The target was an OsmC family peroxiredoxin from a Candidatus Bathyarchaeota archaeon, and the sequence used may be one domain of the protein.

Target sequence: MDGGNQFLAEKIFVYRSKVNWKKEKIGILVFEEKPEIVFTIPKEFGGEENFLTPEDLFLASINACVLTSFLYFSKIFQLKILSYTSTAEGTIKKVGEPYVFTEVNIKPIIEVETKEEKEKAVKVMETAKKHCVVSKSVEGKVNVIIQPTIRIRGE

Starting design, a helical minibinder of 84 residues: SAAAEFADFRETILMMLPGILKQAKKAQAAGESAEVRAEIEQMLDMALGMIDDFAQEKGNTPSVRALRRTWEERRKEILDTLDQ

Modelled complex:
């Protein structure tokens, strides 16, 4: 190619999911060779309690993506961590007619052994934030805020 | 400043190299070069993508181009080693 600015070849990945209606307001998400997920509509919209909802799955996908991106770069940067826990909150507001997510707040708590690992973890998290596929996919529509706390063991 | 921003970015890119090298050497020593080659190449290409993103957002300066060339040279060396 004569353009001179071919940096990387394009790779395309395809993900698939299937949903089956079970009964009433209950559906089942089916993924090939993976656990099924039973879900319903949120309780505030008339759904049954104790089921996951599409809103839970959306929020969880972003929360999980931050962890997987962090682990990917942790391996590259040779960061060792002792633990990782994260809570996430999603805010849904009525904008026009539909309710939509406007904000997702993710609060990782990361424990490391040493001060040197803490400094590296800050850099790893900064890098992971910029390259999380799911949060990047909603950029400009949902304000995804990631607020990590990095602790050294015993402090 | 623009210079401080590039310096920090360059440091981040170069910090990725030791970990990639360690993984490649471990795989070669274990006779697993073919099994991990795609993963190592993906890591090396991730860094190139980060450099390309920086160039698009902040400018494709001579310093950015030099960093890209340096990384491409290291990429070639590492992959050639795995292909031996």
């Amino acid at each position: 190619m004569d353009g001179g600015n071919q940096f990387l070849a394009e790779k395309i990945f395809v993900y698939r999911s299937k949903v089956n209606w079970k009964k009433e307001k209950i559906g089942i998400l089916v993924f090939e060779e993976k656990p099924e997920i039973v879900f319903t509509i949120p309780k505030e919209f008339g759904g049954e309690e104790n089921f996951l909802t599409p809103e839970d799955l959306f929020l969880a996908s972003i929360n999980a993506c931050v962890l997987t991106s962090f682990l990917y770069f942790s391996k590259i940067f040779q960061l060792k961590i002792l633990s990782y826990t994260s809570t996430a909150e999603g805010t849904i507001k009525k904008v026009g007619e539909p309710y939509v997510f406007t904000e997702v707040n993710i609060k990782p708590i990361i424990e490391v052994e040493t001060k040197e690992e803490k400094e590296k973890a800050v850099k790893v998290m900064e890098t992971a934030k910029k390259h999380c596929v799911v949060s990047k996919s909603v950029e400009g529509k949902v304000n995804v805020i990631i607020q990590p706390t990095i602790r050294i063991r015993g402090e | 400043s623009a210079a401080a921003e590039f310096a920090d970015f360059r440091e981040t890119i170069l910090m990725m190299l030791p970990g990639i090298l360690k993984q490649a050497k471990k795989a070669q020593a274990a006779g697993e070069s073919a099994e991990v080659r795609a993963e190592i190449e993906q890591m090396l290409d991730m860094a190139l993508g980060m450099i390309d993103d920086f160039a698009q957002e902040k400018g494709n300066t001579p310093s950015v181009r030099a960093l890209r060339r340096t990384w491409e040279e290291r990429r070639k060396e590492i992959l050639d080693t795995l292909d031996q």

The site was mostly helical. Along one stretch, the target offered the aromatic and aliphatic side chains of Y72, F73, I76 and F77, bordered by K75 and the loop residue Q78. A more polar stretch supplied K120, K123, E126, T127 and H131. The starting binder met this surface with its first and second helices.

All structures and binding effects described here were predicted, and none was measured. A script chose the substitutions, and each variant was built on and compared with the incumbent, the best design up to that point.

Relative to the starting design, P18F+M46I+R68I was predicted to bind better. On the binder's second helix, M46 had rested against the target's Y72, F73 and H131, and isoleucine kept only Y72 and F73. Binder P18 had grazed target Q78, whereas F18 made no lasting contact, and position 68 made none before or after. Elsewhere, the binder's M15 reached target K120, and its Q23 gained contact with target Q78 and a hydrogen bond to the backbone of target K75. Removing a proline may have regularized the first helix, but no substitution could be credited alone. All three were carried forward.

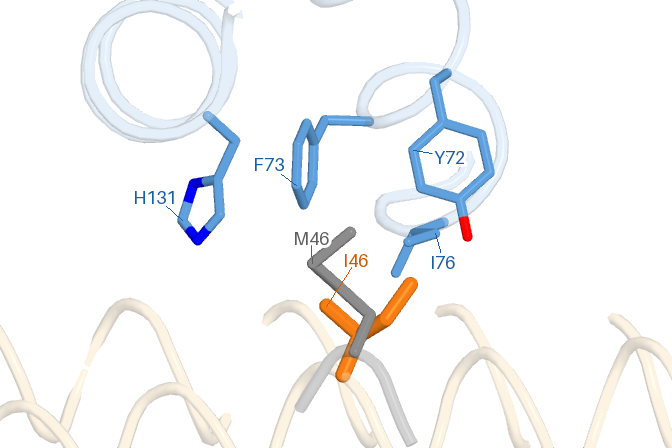
M46I beside target Y72, F73, I76 and H131, with the old side chain gray, the new one orange and target residues blue. These views use one predicted model apiece and draw its polar contacts as dashes; a bond that most other predictions lack is treated as absent in the text.

For M16Q+K22T+E39D, the computed call was far worse, and the complex could not be modelled with confidence. Binder M16 had lain against the target's F73, I76 and F77, K22 had brushed target Q78, and E39 had formed a salt bridge with target K75. A polar amide could suit that hydrophobic patch poorly, and a shorter acid might fall short of the lysine, but these effects could not be separated.

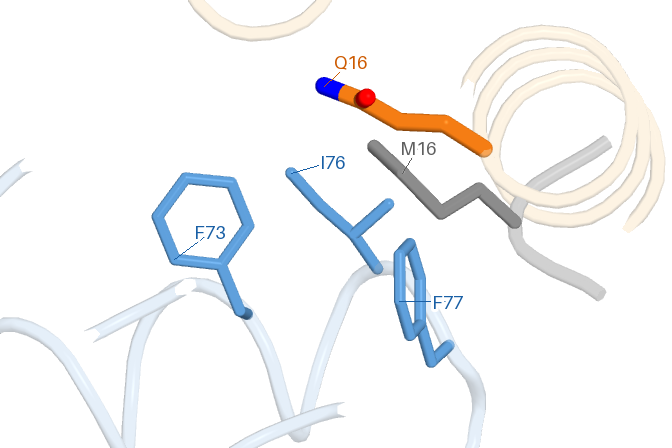
M16Q with target F73, I76 and F77.

With E11V, predicted binding held about steady. The glutamate, on the binder's first helix, had leaned on target K123 and formed a salt bridge with it, while valine hardly reached it. The bridge seemed dispensable, perhaps because binder D8 also paired with that lysine. The incumbent kept E11.

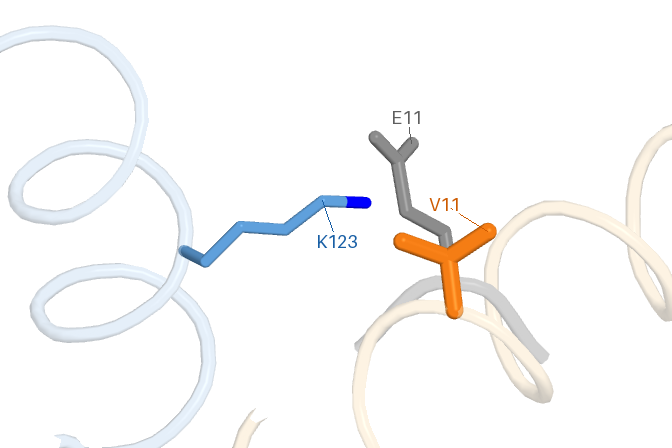
E11V with target K123.

The modelled outcome for M50S, against the incumbent, was a loss. From the binder's second helix, methionine had stretched across the target's T127 and H131. Serine left only a faint touch on H131, suggesting that this spot needed a side chain long enough to cover both.

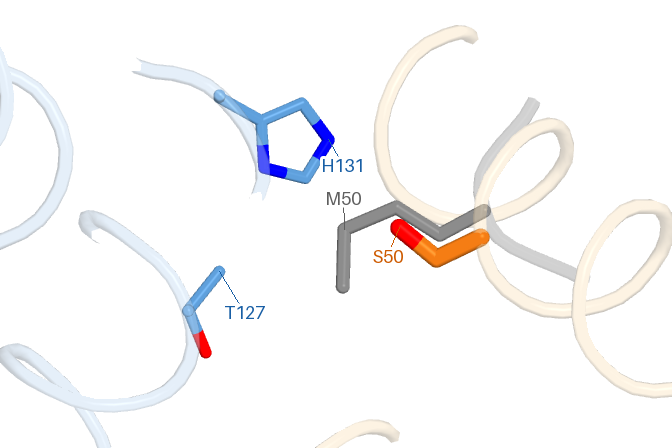
M50S with target T127 and H131.

Applied to the incumbent, S33A yielded a binder expected to be roughly equivalent. Neither side chain at this second-helix position stayed in contact with the target, and the substitution was not kept.

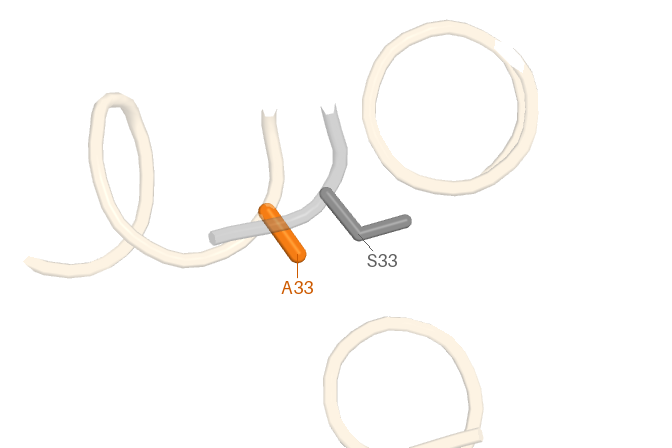
S33A, with no target residue close enough to be drawn.

Relative to the incumbent, M16F was predicted to bind far worse. Phenylalanine met the same target residues as methionine, F73, I76 and F77, and binder K22 gained a hydrogen bond to target Q78. However, the binder's I20, Q23 and M43 lost their packing against the target's I76, Q78 and K75, respectively. The rigid ring may have propped its neighbors away from the surface, so hydrophobicity alone did not appear to be enough here.

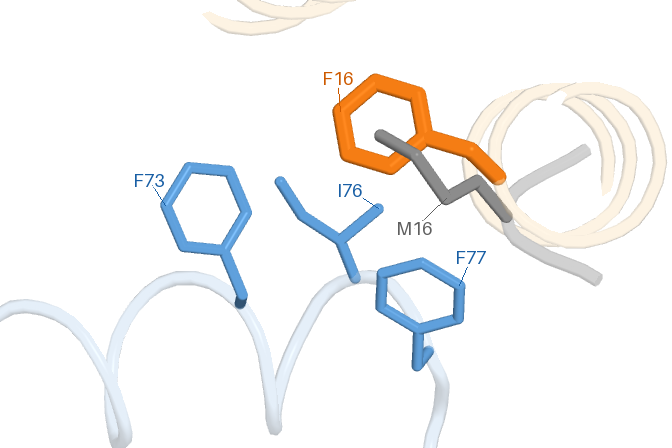
M16F with target F73, I76 and F77.

For D8W+I20W+Q23P, all on the first helix, the computed call was far worse. Binder position 8 traded its salt bridge with target K123 for packing on target V122 and K123 and a backbone hydrogen bond to K123. Binder W20 replaced packing on target I76 with a hydrogen bond to its backbone and contact with target Q78. Binder P23 lost the hydrogen bond to the backbone of target K75 and only skimmed Q78.

The binder also shifted. Its T12 and Q42 found target K123 and I76, respectively, but its M16 came away from target F73 and I76, and its M43 from target K75. Two bulky rings and a helix-disrupting proline could each have contributed.

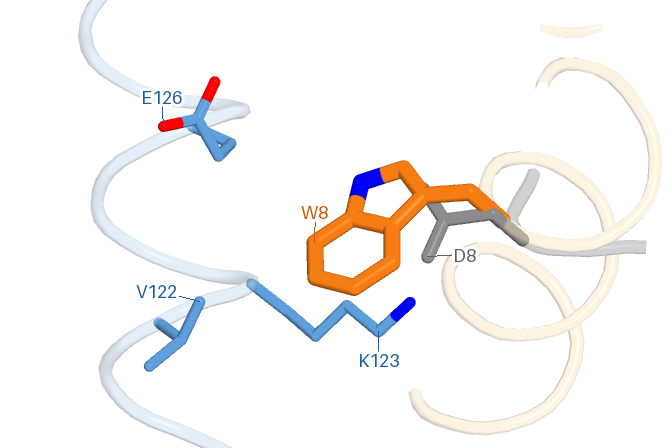
D8W with target V122, K123 and E126.

With W71Y, modelled binding stayed about level. This position on the binder's third helix had no persistent target contact with either aromatic ring, and the tryptophan was retained.

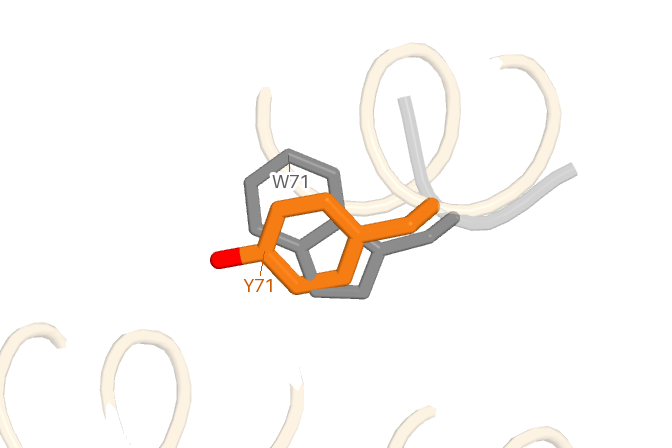
W71Y, with no target residue close enough to be drawn.

The predicted outcome for T12N was a loss against the incumbent. Threonine, on the binder's first helix, had sat against target F77. Asparagine gave that up for a hydrogen bond to target K123, and binder D8 was no longer close to the like charge of target E126. Neither apparent benefit compensated, which suggested that a compact side chain fitting beside F77 was worth more.

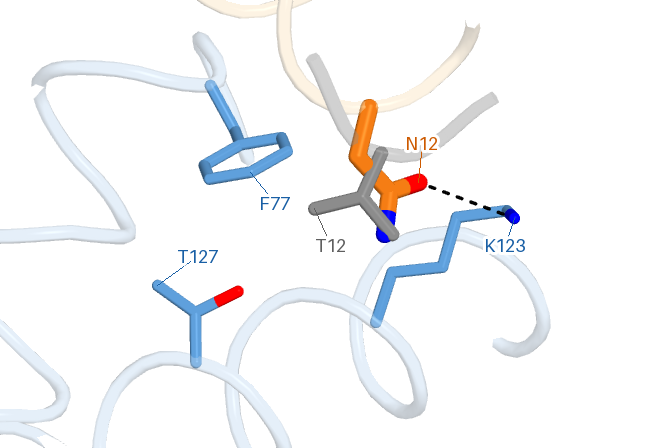
T12N with target F77, K123 and T127.

Applied to the incumbent, I46Q yielded what was computed to be a tighter binder. Isoleucine had packed against the target's Y72 and F73. Glutamine kept both, added target I76 and formed a hydrogen bond with Y72. Its methylene groups could lie along the nonpolar surface while its amide engaged the tyrosine, a combination that plausibly explained the gain. Q46 became part of the incumbent.

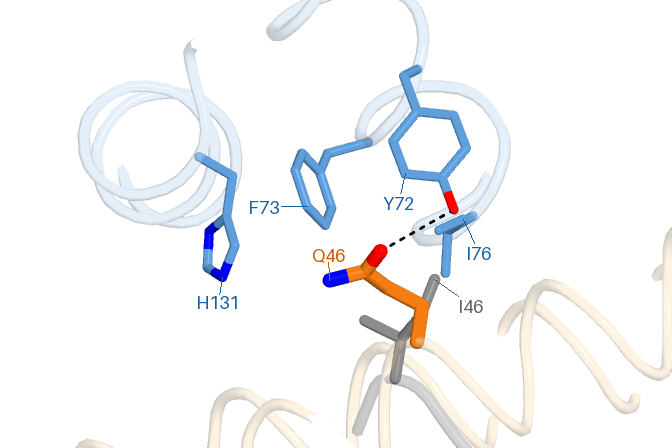
I46Q with target Y72, F73, I76 and H131.

Relative to this incumbent, M16A was predicted to bind far worse, and no reliable placement of the binder emerged. A lone methyl group presumably could not fill the space that methionine had occupied against the target's F73, I76 and F77.

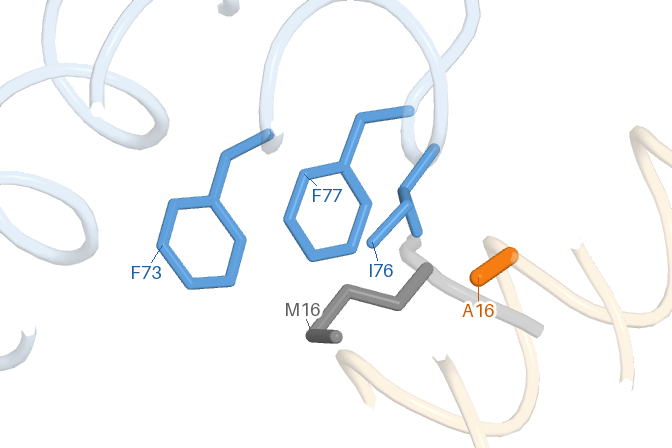
M16A with target F73, I76 and F77.

For Q23Y, the computed call was better. Glutamine, on the binder's first helix, had made hydrogen bonds to target K75, including its backbone, and had touched target Q78. Tyrosine gave up those bonds and packed against both residues, while binder K26 gained a hydrogen bond to Q78. A broad ring lying along these long side chains may have been worth more than polar bonds for which water competes. Y23 was carried forward.

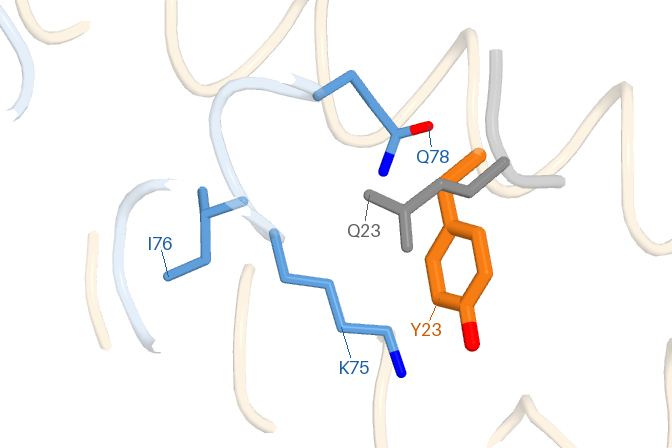
Q23Y with target K75, I76 and Q78.

With S63D, predicted binding was about unchanged. The substitution put a negative charge on the binder's third helix, but neither serine nor aspartate engaged the target consistently. The incumbent stood.

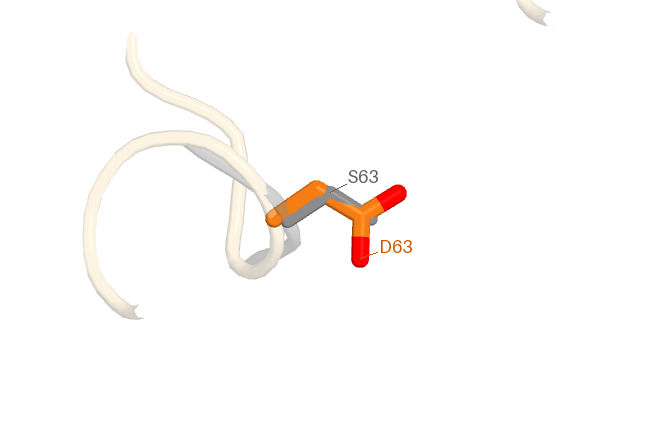
S63D, with no target residue close enough to be drawn.

The modelled outcome for M15V, against the incumbent, was a large loss. From the binder's first helix, methionine had spanned the target's F77, K120 and K123. Valine reached only F77, and the binder changed position. Binder E11 lost its salt bridge with target K123, and binder Y23 left target Q78 while gaining a hydrogen bond to target K75. Binder K22 moved away from the like charge of target K120, without rescuing the variant. Methionine's reach along the nonpolar stems of the lysines probably helped seat the helix.

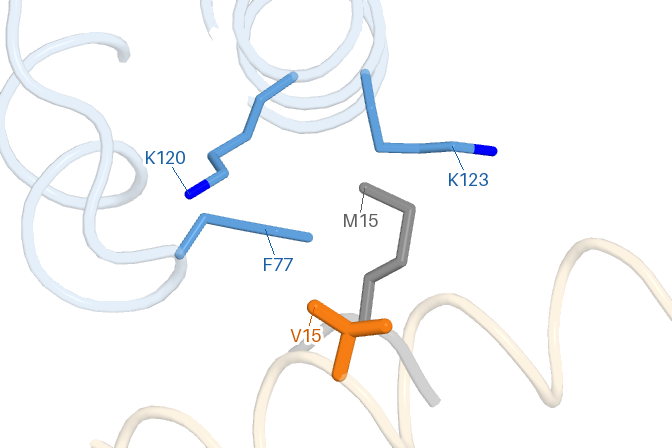
M15V with target F77, K120 and K123.

Applied to the incumbent, Q56K yielded a binder with about the same predicted affinity. Like the glutamine it replaced on the second helix, lysine found no stable partner on the target. It was not adopted.

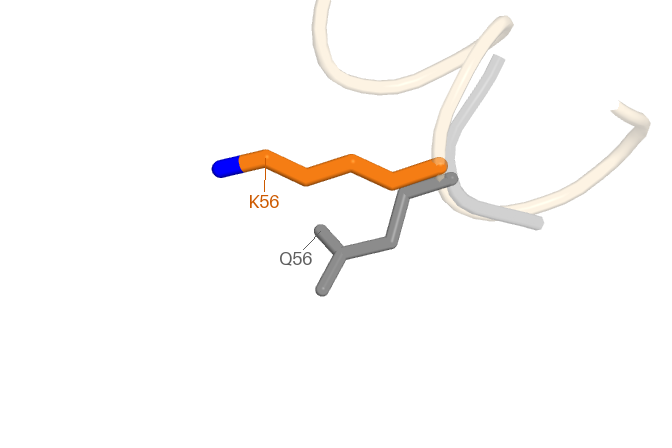
Q56K, with no target residue close enough to be drawn.

Relative to the incumbent, M16V was predicted to bind far worse, leaving no trustworthy model of the complex. Valine is hydrophobic, but short and branched near the backbone. Together with the alanine and phenylalanine variants, this suggested that the patch formed by the target's F73, I76 and F77 called for both the length and the flexibility of methionine.

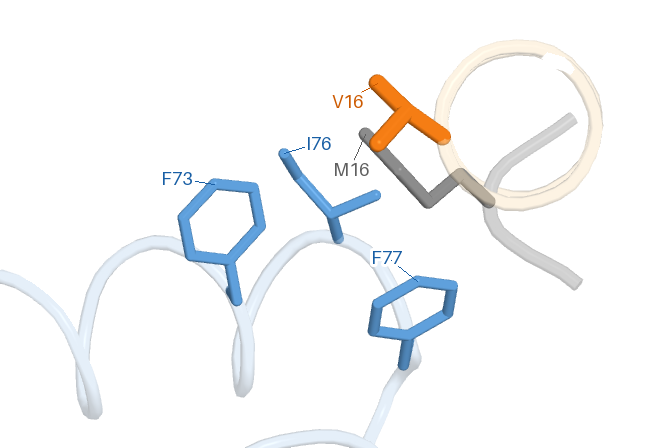
M16V with target F73, I76 and F77.

For T12M, the computed call was far worse. In this incumbent, binder T12 touched the target's F77, K123 and T127 only lightly. Methionine packed on F77 and T127, but binder D8 lost its salt bridge with target K123. Binder Y23 again exchanged packing on target Q78 for a hydrogen bond to target K75, and binder K22 drew away from target K120. Since asparagine had also fared worse, the likely reading was that this position had little room for anything longer than threonine.

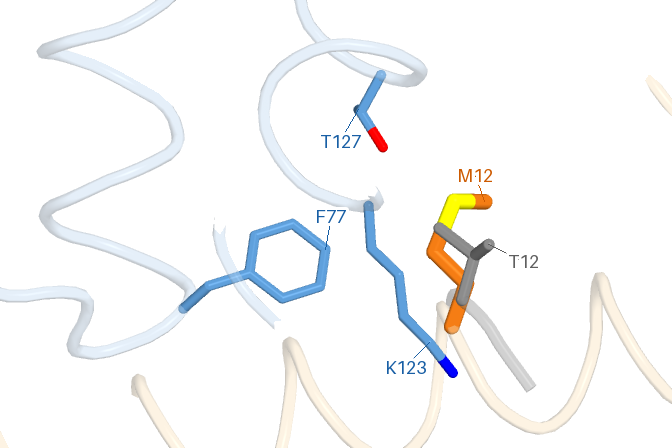
T12M with target F77, K123 and T127.

The best design overall was the incumbent established by Q23Y. It differed from the start by P18F+Q23Y+M46Q+R68I and was predicted to bind far better, with a confidently modelled interface.

Final design: SAAAEFADFRETILMMLFGILKYAKKAQAAGESAEVRAEIEQMLDQALGMIDDFAQEKGNTPSVRALIRTWEERRKEILDTLDQ

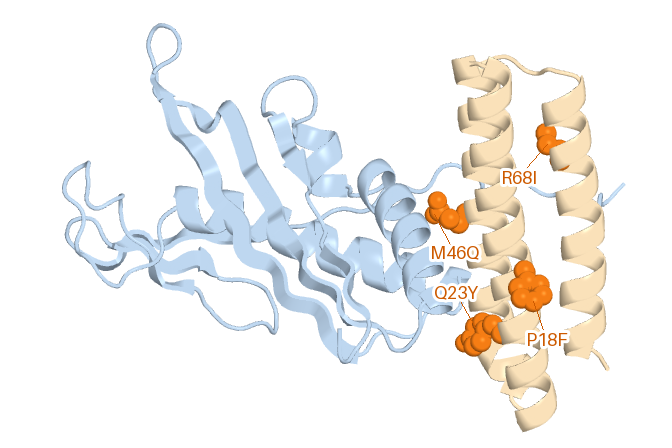
The whole final complex, with the target pale blue, the binder pale orange and the side chains that differ from the start as orange spheres.

For this target, the predictions favored an interface built on long, flexible, nonpolar side chains. Binder M16 covered the target's F73, I76 and F77, binder M15 linked target F77 to K120 and K123, and binder M50 covered target T127 and H131. Around them, the predictions favored a compact threonine at binder position 12, a tyrosine at 23 to lie against target K75 and Q78, and a glutamine at 46 to combine packing with a hydrogen bond to target Y72.

Other contacts in the final model were never tested on their own. They included binder I20 and M43 against target I76, salt bridges from binder D8 to target K123 and from binder E39 to target K75, and the binder's D45, L48 and D52 against the target loop bearing F7 and L8. The salt bridge from binder E11 appeared optional, and the substitutions at binder positions 33, 56, 63 and 71, which lacked steady target contact, made little predicted difference.

The predictions argued against shortening any of the methionines at binder positions 15, 16 and 50, placing a rigid ring at 16, or lengthening the side chain at 12. They favored a new contact when the surrounding packing survived it, and disfavored one that came at the expense of neighboring contacts.